Mutating a minibinder against a MerR-type helix-turn-helix protein

The starting design was a helical minibinder of 66 residues, set against an HTH MerR-type domain-containing protein from Bacillales.

Starting design: SLEDAMLEAFLDNPDLGADFLNNFQDMPPDVRRFLRGGNDEESDDEFMERLLDRFFERQRARRAAQ

Target: MSFTIKEASEKVGLSAHTIRFYEKQGLLPLLERDGTGYRTFTTHDIEWLDFISCLRKTDIPLTELKKIMDLTLEGNHTIEARKEILLNHKEVMLEKQRELDRAFQKIEKKVRYFNHLKESTVNHTEPNLIFSCDSDEEI

Predicted complex (target, then binder):
Amino acid sequence: MSFTIKEASEKVGLSAHTIRFYEKQGLLPLLERDGTGYRTFTTHDIEWLDFISCLRKTDIPLTELKKIMDLTLEGNHTIEARKEILLNHKEVMLEKQRELDRAFQKIEKKVRYFNHLKESTVNHTEPNLIFSCDSDEEI
Amino acid sequence: SLEDAMLEAFLDNPDLGADFLNNFQDMPPDVRRFLRGGNDEESDDEFMERLLDRFFERQRARRAAQ
């Protein structure tokens, strides 16, 4: 049911120092301590930390995560505002994915051109005519 | 100092501080030693704890000055 900071650290892949930093930044406002003063993490705390960990890998600003937490503490009337924050970040991620896809396509086209060029030189064949479909990718 | 510059950068950009704290142990040992100021008497954990304490102290001071 409850976990230590070491266990939480291992479960979500964050250093204990990072988790303490997140607490001080207001991302863990409901985190409790046991009778001896040690932090205790519920399953909900672990799920939230895992969420933070995943989204930080996509560069969501800490201020945006804090906004979501602050809105959550305000109550259910803020659900649409929380969704908007996440949907805006989703659009950022989708644009990065489109840029990656464009780069992949350029690499594939260049590799095909180099393969064609290699075949022409090995067989002593003239390169393709100047109006080949790969002409704008020639180096 | 390097440490002072790092703390000011983290105060100006907490995202940078979070990434540093989470990735420090994955850095090469010679880089970690360099960031500790070459202090062989201080463990990585002791350095990180001290850095975090200094960050929070400075953050509180900035908030009190507002």

Nothing here was measured: the structures were predicted, and each effect reflects a computed assessment of the modelled interface.

The binder met the target with helices 2 and 4. Its A18, L21, L52, F55 and F56 gathered around F21, an aromatic residue on a target helix. On helix 2, D15 and D19 formed salt bridges with target R56, while N22 reached target L14, S15 and T18. On helix 4, M48 lay against target H17, E49 and D53 paired with target R20, and R60 sat near the like charge of target K24.

1. A18R changed the small helix 2 residue that rested against target F21. The predicted effect was strongly negative compared with the starting design, and the binder could no longer be placed reliably. A long, charged arginine probably did not fit the space occupied by a methyl group.

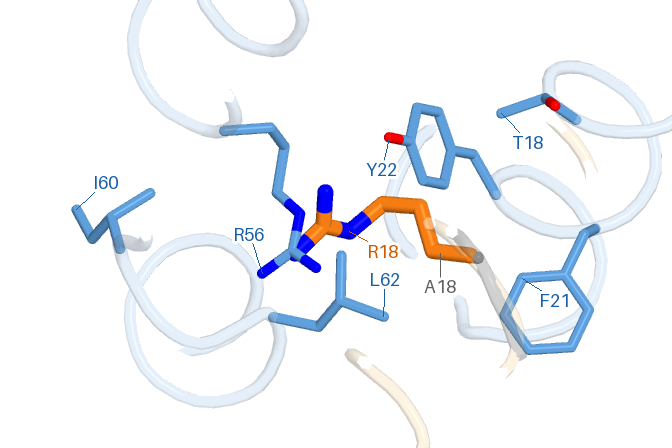
A18R overlaid on the earlier pose, with the old side chain in gray, the new one in orange, and target residues including F21, Y22 and R56 in blue. Each close-up shows one of several predicted models, with close polar atoms joined by dashes; the description keeps to bonds found in a majority of the models.

2. G17Y+L21F+E49W+L52E altered both contact helices. G17 had no steady partner, L21 touched target F21 and made a backbone hydrogen bond with target S15, E49 paired with target R20, and L52 lay against target R20 and F21. Together the mutations had a large negative predicted effect, leaving no dependable binding geometry. Putting a carboxylate in the hydrophobic cluster and removing a salt bridge were plausible costs, but no single mutation could be blamed.

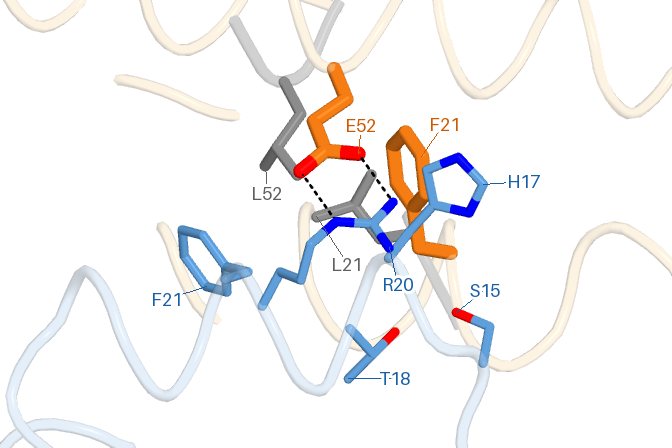
L21F and L52E with target S15, H17, T18, R20 and F21.

3. M48F replaced the helix 4 methionine that leaned on target H17. The predicted effect was negative, and the binder's placement became uncertain. A flexible methionine may have adapted to the histidine more easily than a rigid phenyl ring could.

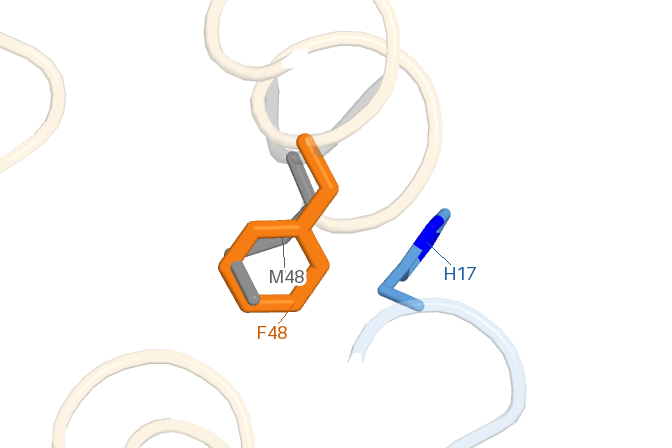
M48F beside target H17.

4. E49D shortened the helix 4 acid that formed a salt bridge with target R20. This gave a positive predicted effect, and the design became the current lead. D49 kept the salt bridge and added a hydrogen bond to target H17. With one methylene fewer, the carboxylate apparently sat where it could serve both partners.

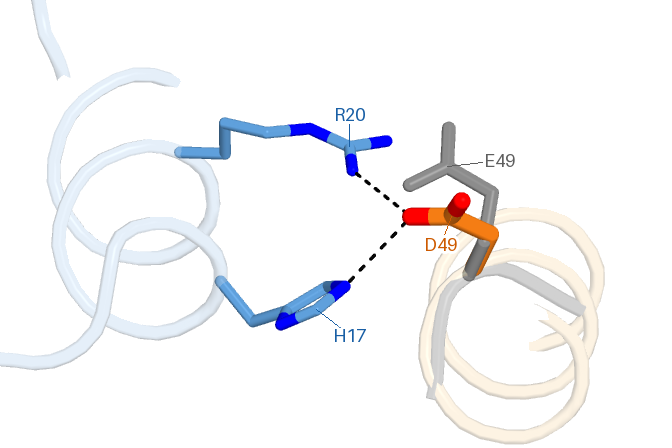
E49D with target H17 and R20.

5. P14L exchanged a helix 2 proline that only grazed target F21, Q25 and L62. Against the current lead, the predicted effect was strongly negative, and no reliable complex emerged. The proline's faint contacts did not explain so large a loss. Its constrained backbone may have helped to position helix 2 in this sequence.

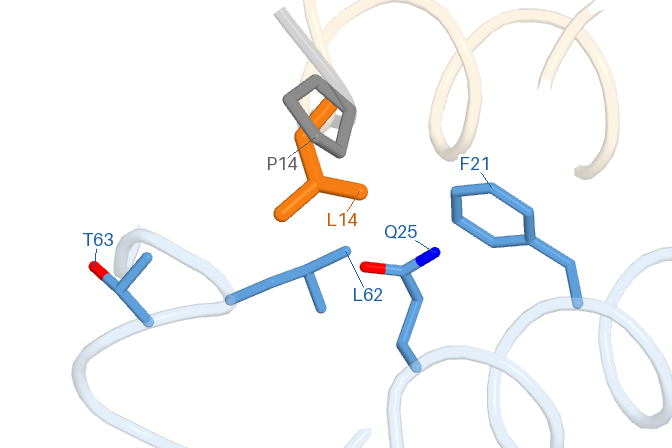
P14L near target F21, Q25, L62 and T63.

6. Q59E put a charge on a helix 4 residue that hydrogen-bonded to target Q25 in the current lead. The predicted effect was about neutral, and the mutation was not kept. E59 made only glancing contact with target K24 and Q25. Either the hydrogen bond mattered little or a weak attraction to the lysine made up for it.

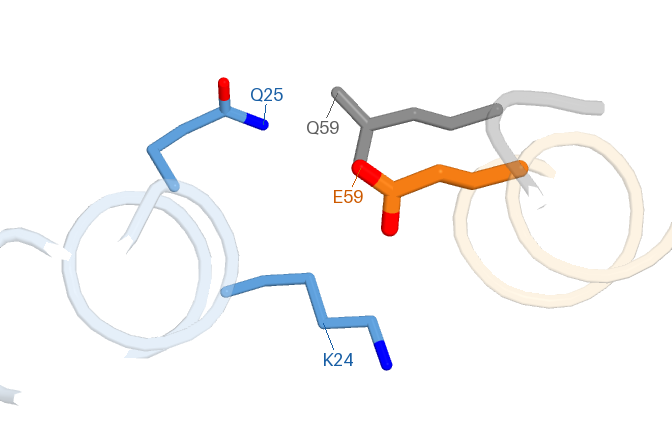
Q59E with target K24 and Q25.

7. D15P+A18G+N22S+F56V changed residues across the interface. D15 had paired with target R56 and hydrogen-bonded to the backbone of target L62, while N22 had touched target L14 and hydrogen-bonded to target S15 and T18. A18 and F56 both lay on target F21, with F56 also reaching target K24. The predicted effect of the set was strongly negative, with no trustworthy placement of the binder. Lost polar contacts, reduced packing and a helix weakened by proline and glycine could all have contributed.

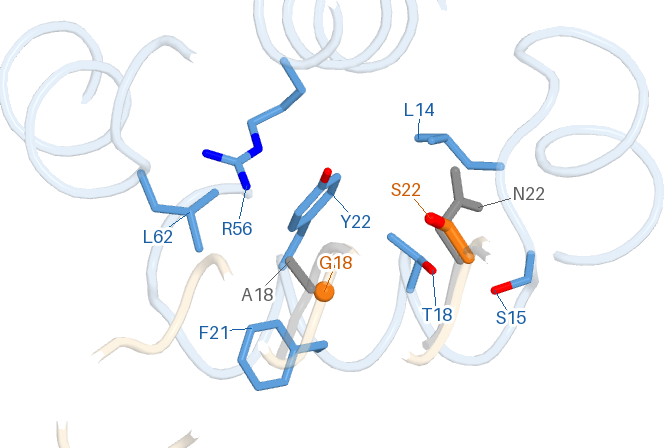
N22S and A18G overlaid on the earlier pose, with target residues including L14, S15, T18 and F21.

8. F56M removed the helix 4 ring that contacted target F21 and K24. A negative predicted effect followed. M56 still lay along target K24 but no longer reached target F21, which suggested that contact between the aromatic rings was a useful part of this position.

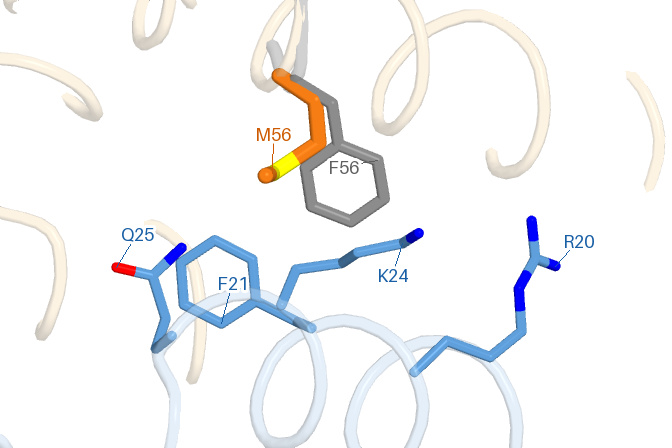
F56M among target R20, F21, K24 and Q25.

9. P14Q put a polar amide in place of the proline at the fringe of target F21, Q25 and L62. The predicted effect was negative by a wide margin, and the binding arrangement was left unresolved. Both a polar and a nonpolar replacement had now fared poorly in this lead, consistent with a structural role for proline in this background.

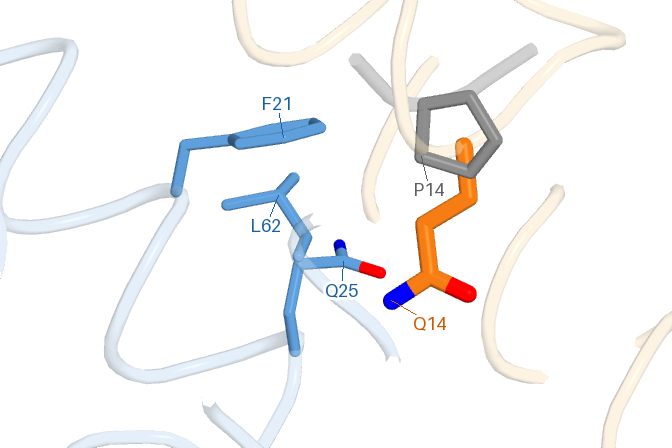
P14Q overlaid on the earlier pose, near target F21, Q25 and L62.

10. A18F introduced an aromatic ring where alanine touched target F21. The design showed a large negative predicted effect and had no well-defined position on the target. Since phenylalanine and arginine had both been costly here, size was a likelier cause than charge.

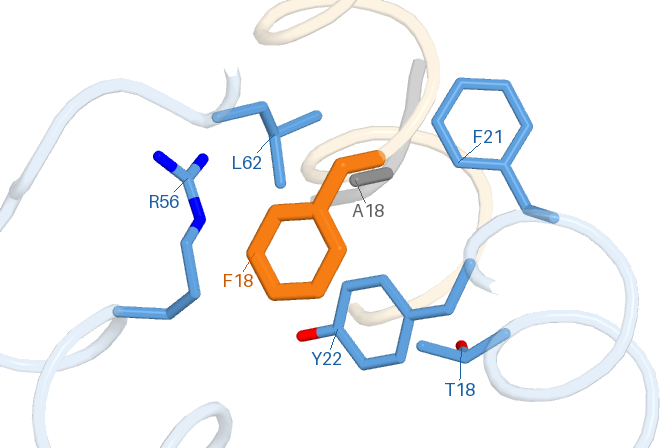
A18F with target T18, F21, Y22, R56 and L62.

11. L52S substituted a small polar residue for the helix 4 leucine that lay across target H17, R20 and F21 in the current lead. Its predicted effect was strongly negative. S52 merely brushed target F21 and K24, and a new salt bridge between binder D53 and target K24 did not compensate. The position appeared to need nonpolar bulk, which would also fit the result of design 2, where it held glutamate.

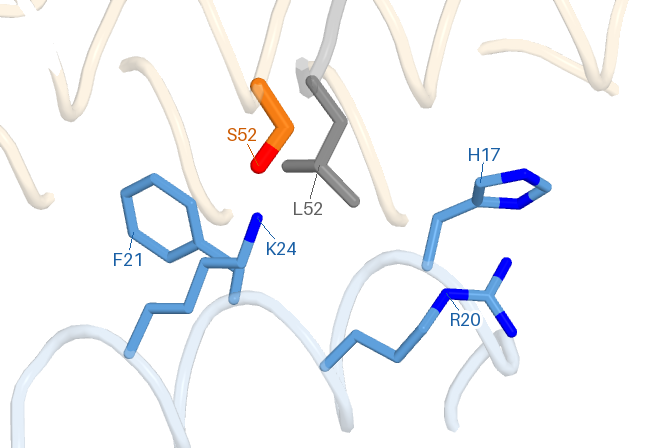
L52S with target H17, R20, F21 and K24.

12. G17F added a large side chain at a helix 2 position that had no consistent contact with the target. The predicted effect was positive, making E49D+G17F the current lead. Binder F17 settled against target F21, and binder L21 gained contact with target T18. The new ring probably extended the hydrophobic cluster, and replacing glycine may also have steadied the helix.

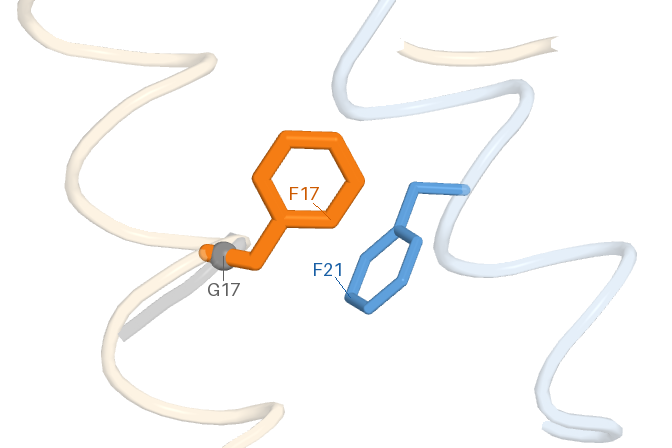
G17F beside target F21.

13. D15K reversed a charge on helix 2. The aspartate had touched target R56, P61 and L62, with a salt bridge and a backbone hydrogen bond to the arginine and a hydrogen bond to the leucine's backbone. The predicted effect proved strongly negative. K15 formed a salt bridge with target D59, lay against target R56 and hydrogen-bonded to its backbone. Elsewhere, binder A18 gained contacts with target T18 and Y22, binder D45 met target H17, and binder L21 lost target T18. The new contacts apparently could not replace those of the carboxylate.

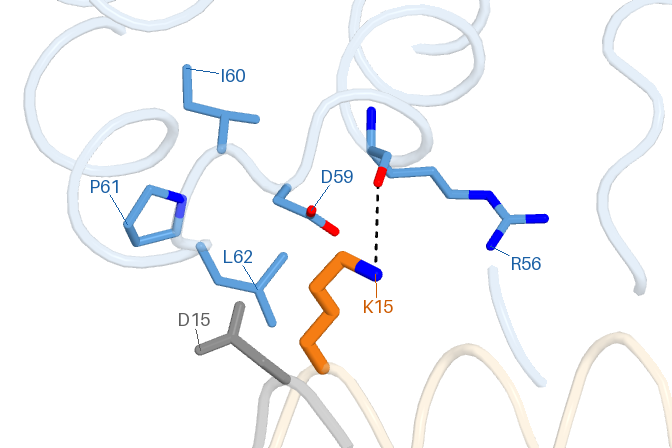
D15K with target R56, D59, I60, P61 and L62.

14. D15L made the same aspartate, the partner of target R56 and the L62 backbone, into a nonpolar residue of similar shape. Here the predicted effect was large and negative. L15 rested against target R56, D59 and L62 without the salt bridge or hydrogen bonds, while binder A18 and D45 gained the same contacts as in design 13. Because a neutral replacement also fared badly, loss of the carboxylate explained both results better than charge repulsion alone.

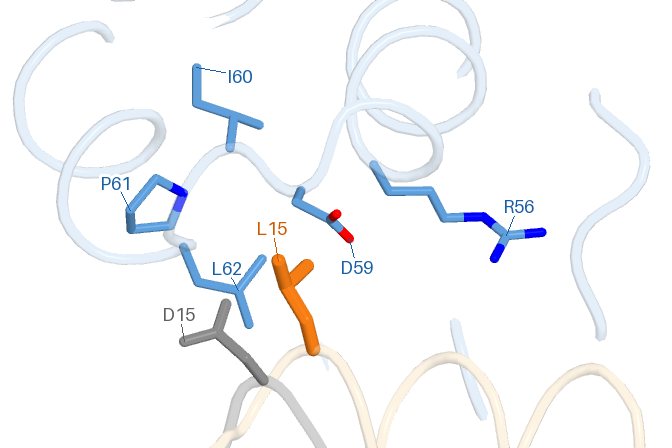
D15L with target R56, D59, I60, P61 and L62.

15. P14L was applied to the current lead, in which the proline lightly touched target F21 and L62. The predicted effect was positive, and the mutation was carried forward with E49D and G17F. Binder L14 made contact with target F21, although binder D15 stopped packing against target L62. This design differed from design 5 only by G17F, so the value of leucine depended on position 17. Binder F17, about one helical turn away, may have supported the leucine or made the proline's rigidity unnecessary.

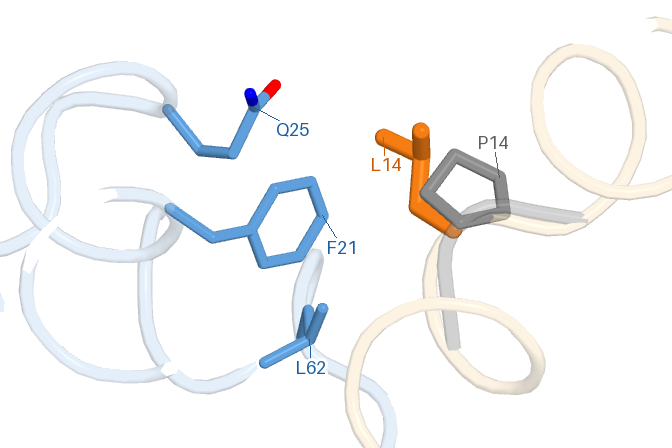
P14L near target F21, Q25 and L62.

16. L21R replaced the helix 2 leucine that covered target H17, T18 and F21 and made a backbone hydrogen bond with target S15. The result was a strongly negative predicted effect, with no credible arrangement of the two proteins. Arginine probably brought too much length and charge into a largely nonpolar contact near target R20.

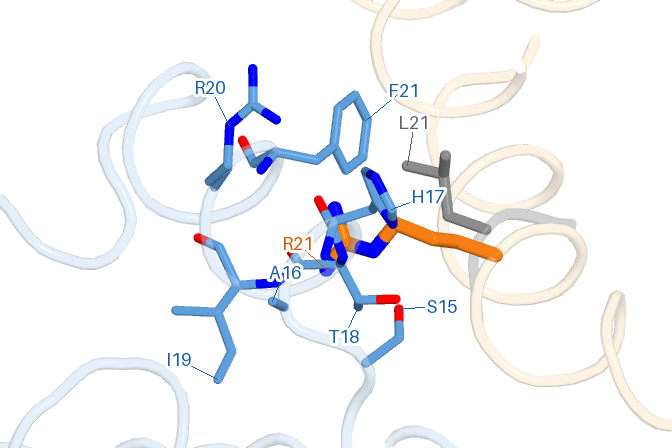
L21R overlaid on the earlier pose, with target residues including S15, H17, T18, R20 and F21.

17. D12N+L21I+N22Q+Q25G combined changes on helices 1 and 2. Binder D12 and Q25 had no steady target partners. L21 had the contacts described in design 16, and N22 touched target L14 and hydrogen-bonded to target T18 and the S15 backbone. The combined predicted effect was positive, and this design became the current lead. I21 kept the packing on target H17, T18 and F21 but lost the hydrogen bond to target S15. Q22 preserved the asparagine's contacts and added a hydrogen bond to the backbone of target G13. Binder D45 gained contact with target H17, while binder L14 lost its packing on target F21. Glutamine's longer reach may have helped, but none of these mutations was tested alone.

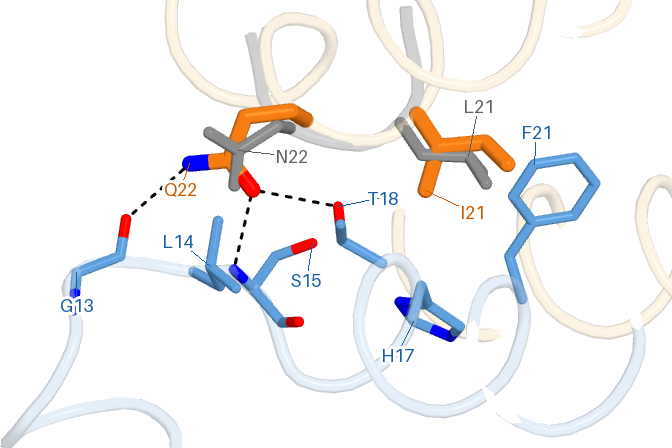
N22Q and L21I with target G13, L14, S15, H17, T18 and F21.

Design 17 was the best overall, carrying D12N+P14L+G17F+L21I+N22Q+Q25G+E49D. Relative to the starting design, the predicted effect was strongly positive, and the interface was modelled with confidence.

Final design: SLEDAMLEAFLNNLDLFADFIQNFGDMPPDVRRFLRGGNDEESDDEFMDRLLDRFFERQRARRAAQ

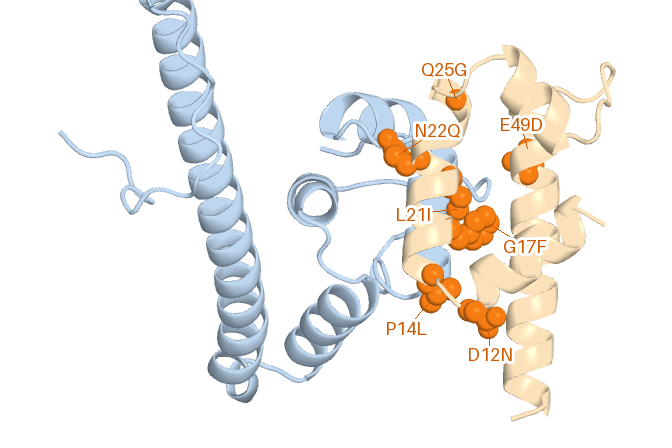
The final complex, with the target in pale blue, the binder in pale orange, and side chains that differ from the start as orange spheres.

Above all, the predictions favored a close-fitting hydrophobic cluster around target F21. On the binder, this meant aromatic rings at 17 and 56 alongside F55, leucine or isoleucine at 21, leucine at 52 and a small alanine at 18. Leucine at 14 was favored only with phenylalanine at 17.

Around that cluster, they favored acids facing the target's arginines. Binder D15 paired with target R56 and reached the L62 backbone, while the short D49 engaged both target R20 and H17. Binder D19 and D53 also formed salt bridges with these arginines, though neither was varied. Methionine at 48 suited target H17, and an amide at 22 supplied hydrogen bonds to target T18 and the loop from G13 to S15.

The changes to avoid, by these predictions, were bulk at binder position 18, arginine at 21, a small polar residue at 52, phenylalanine at 48, loss of the ring at 56, loss of the carboxylate at 15, and replacement of P14 while position 17 remained glycine.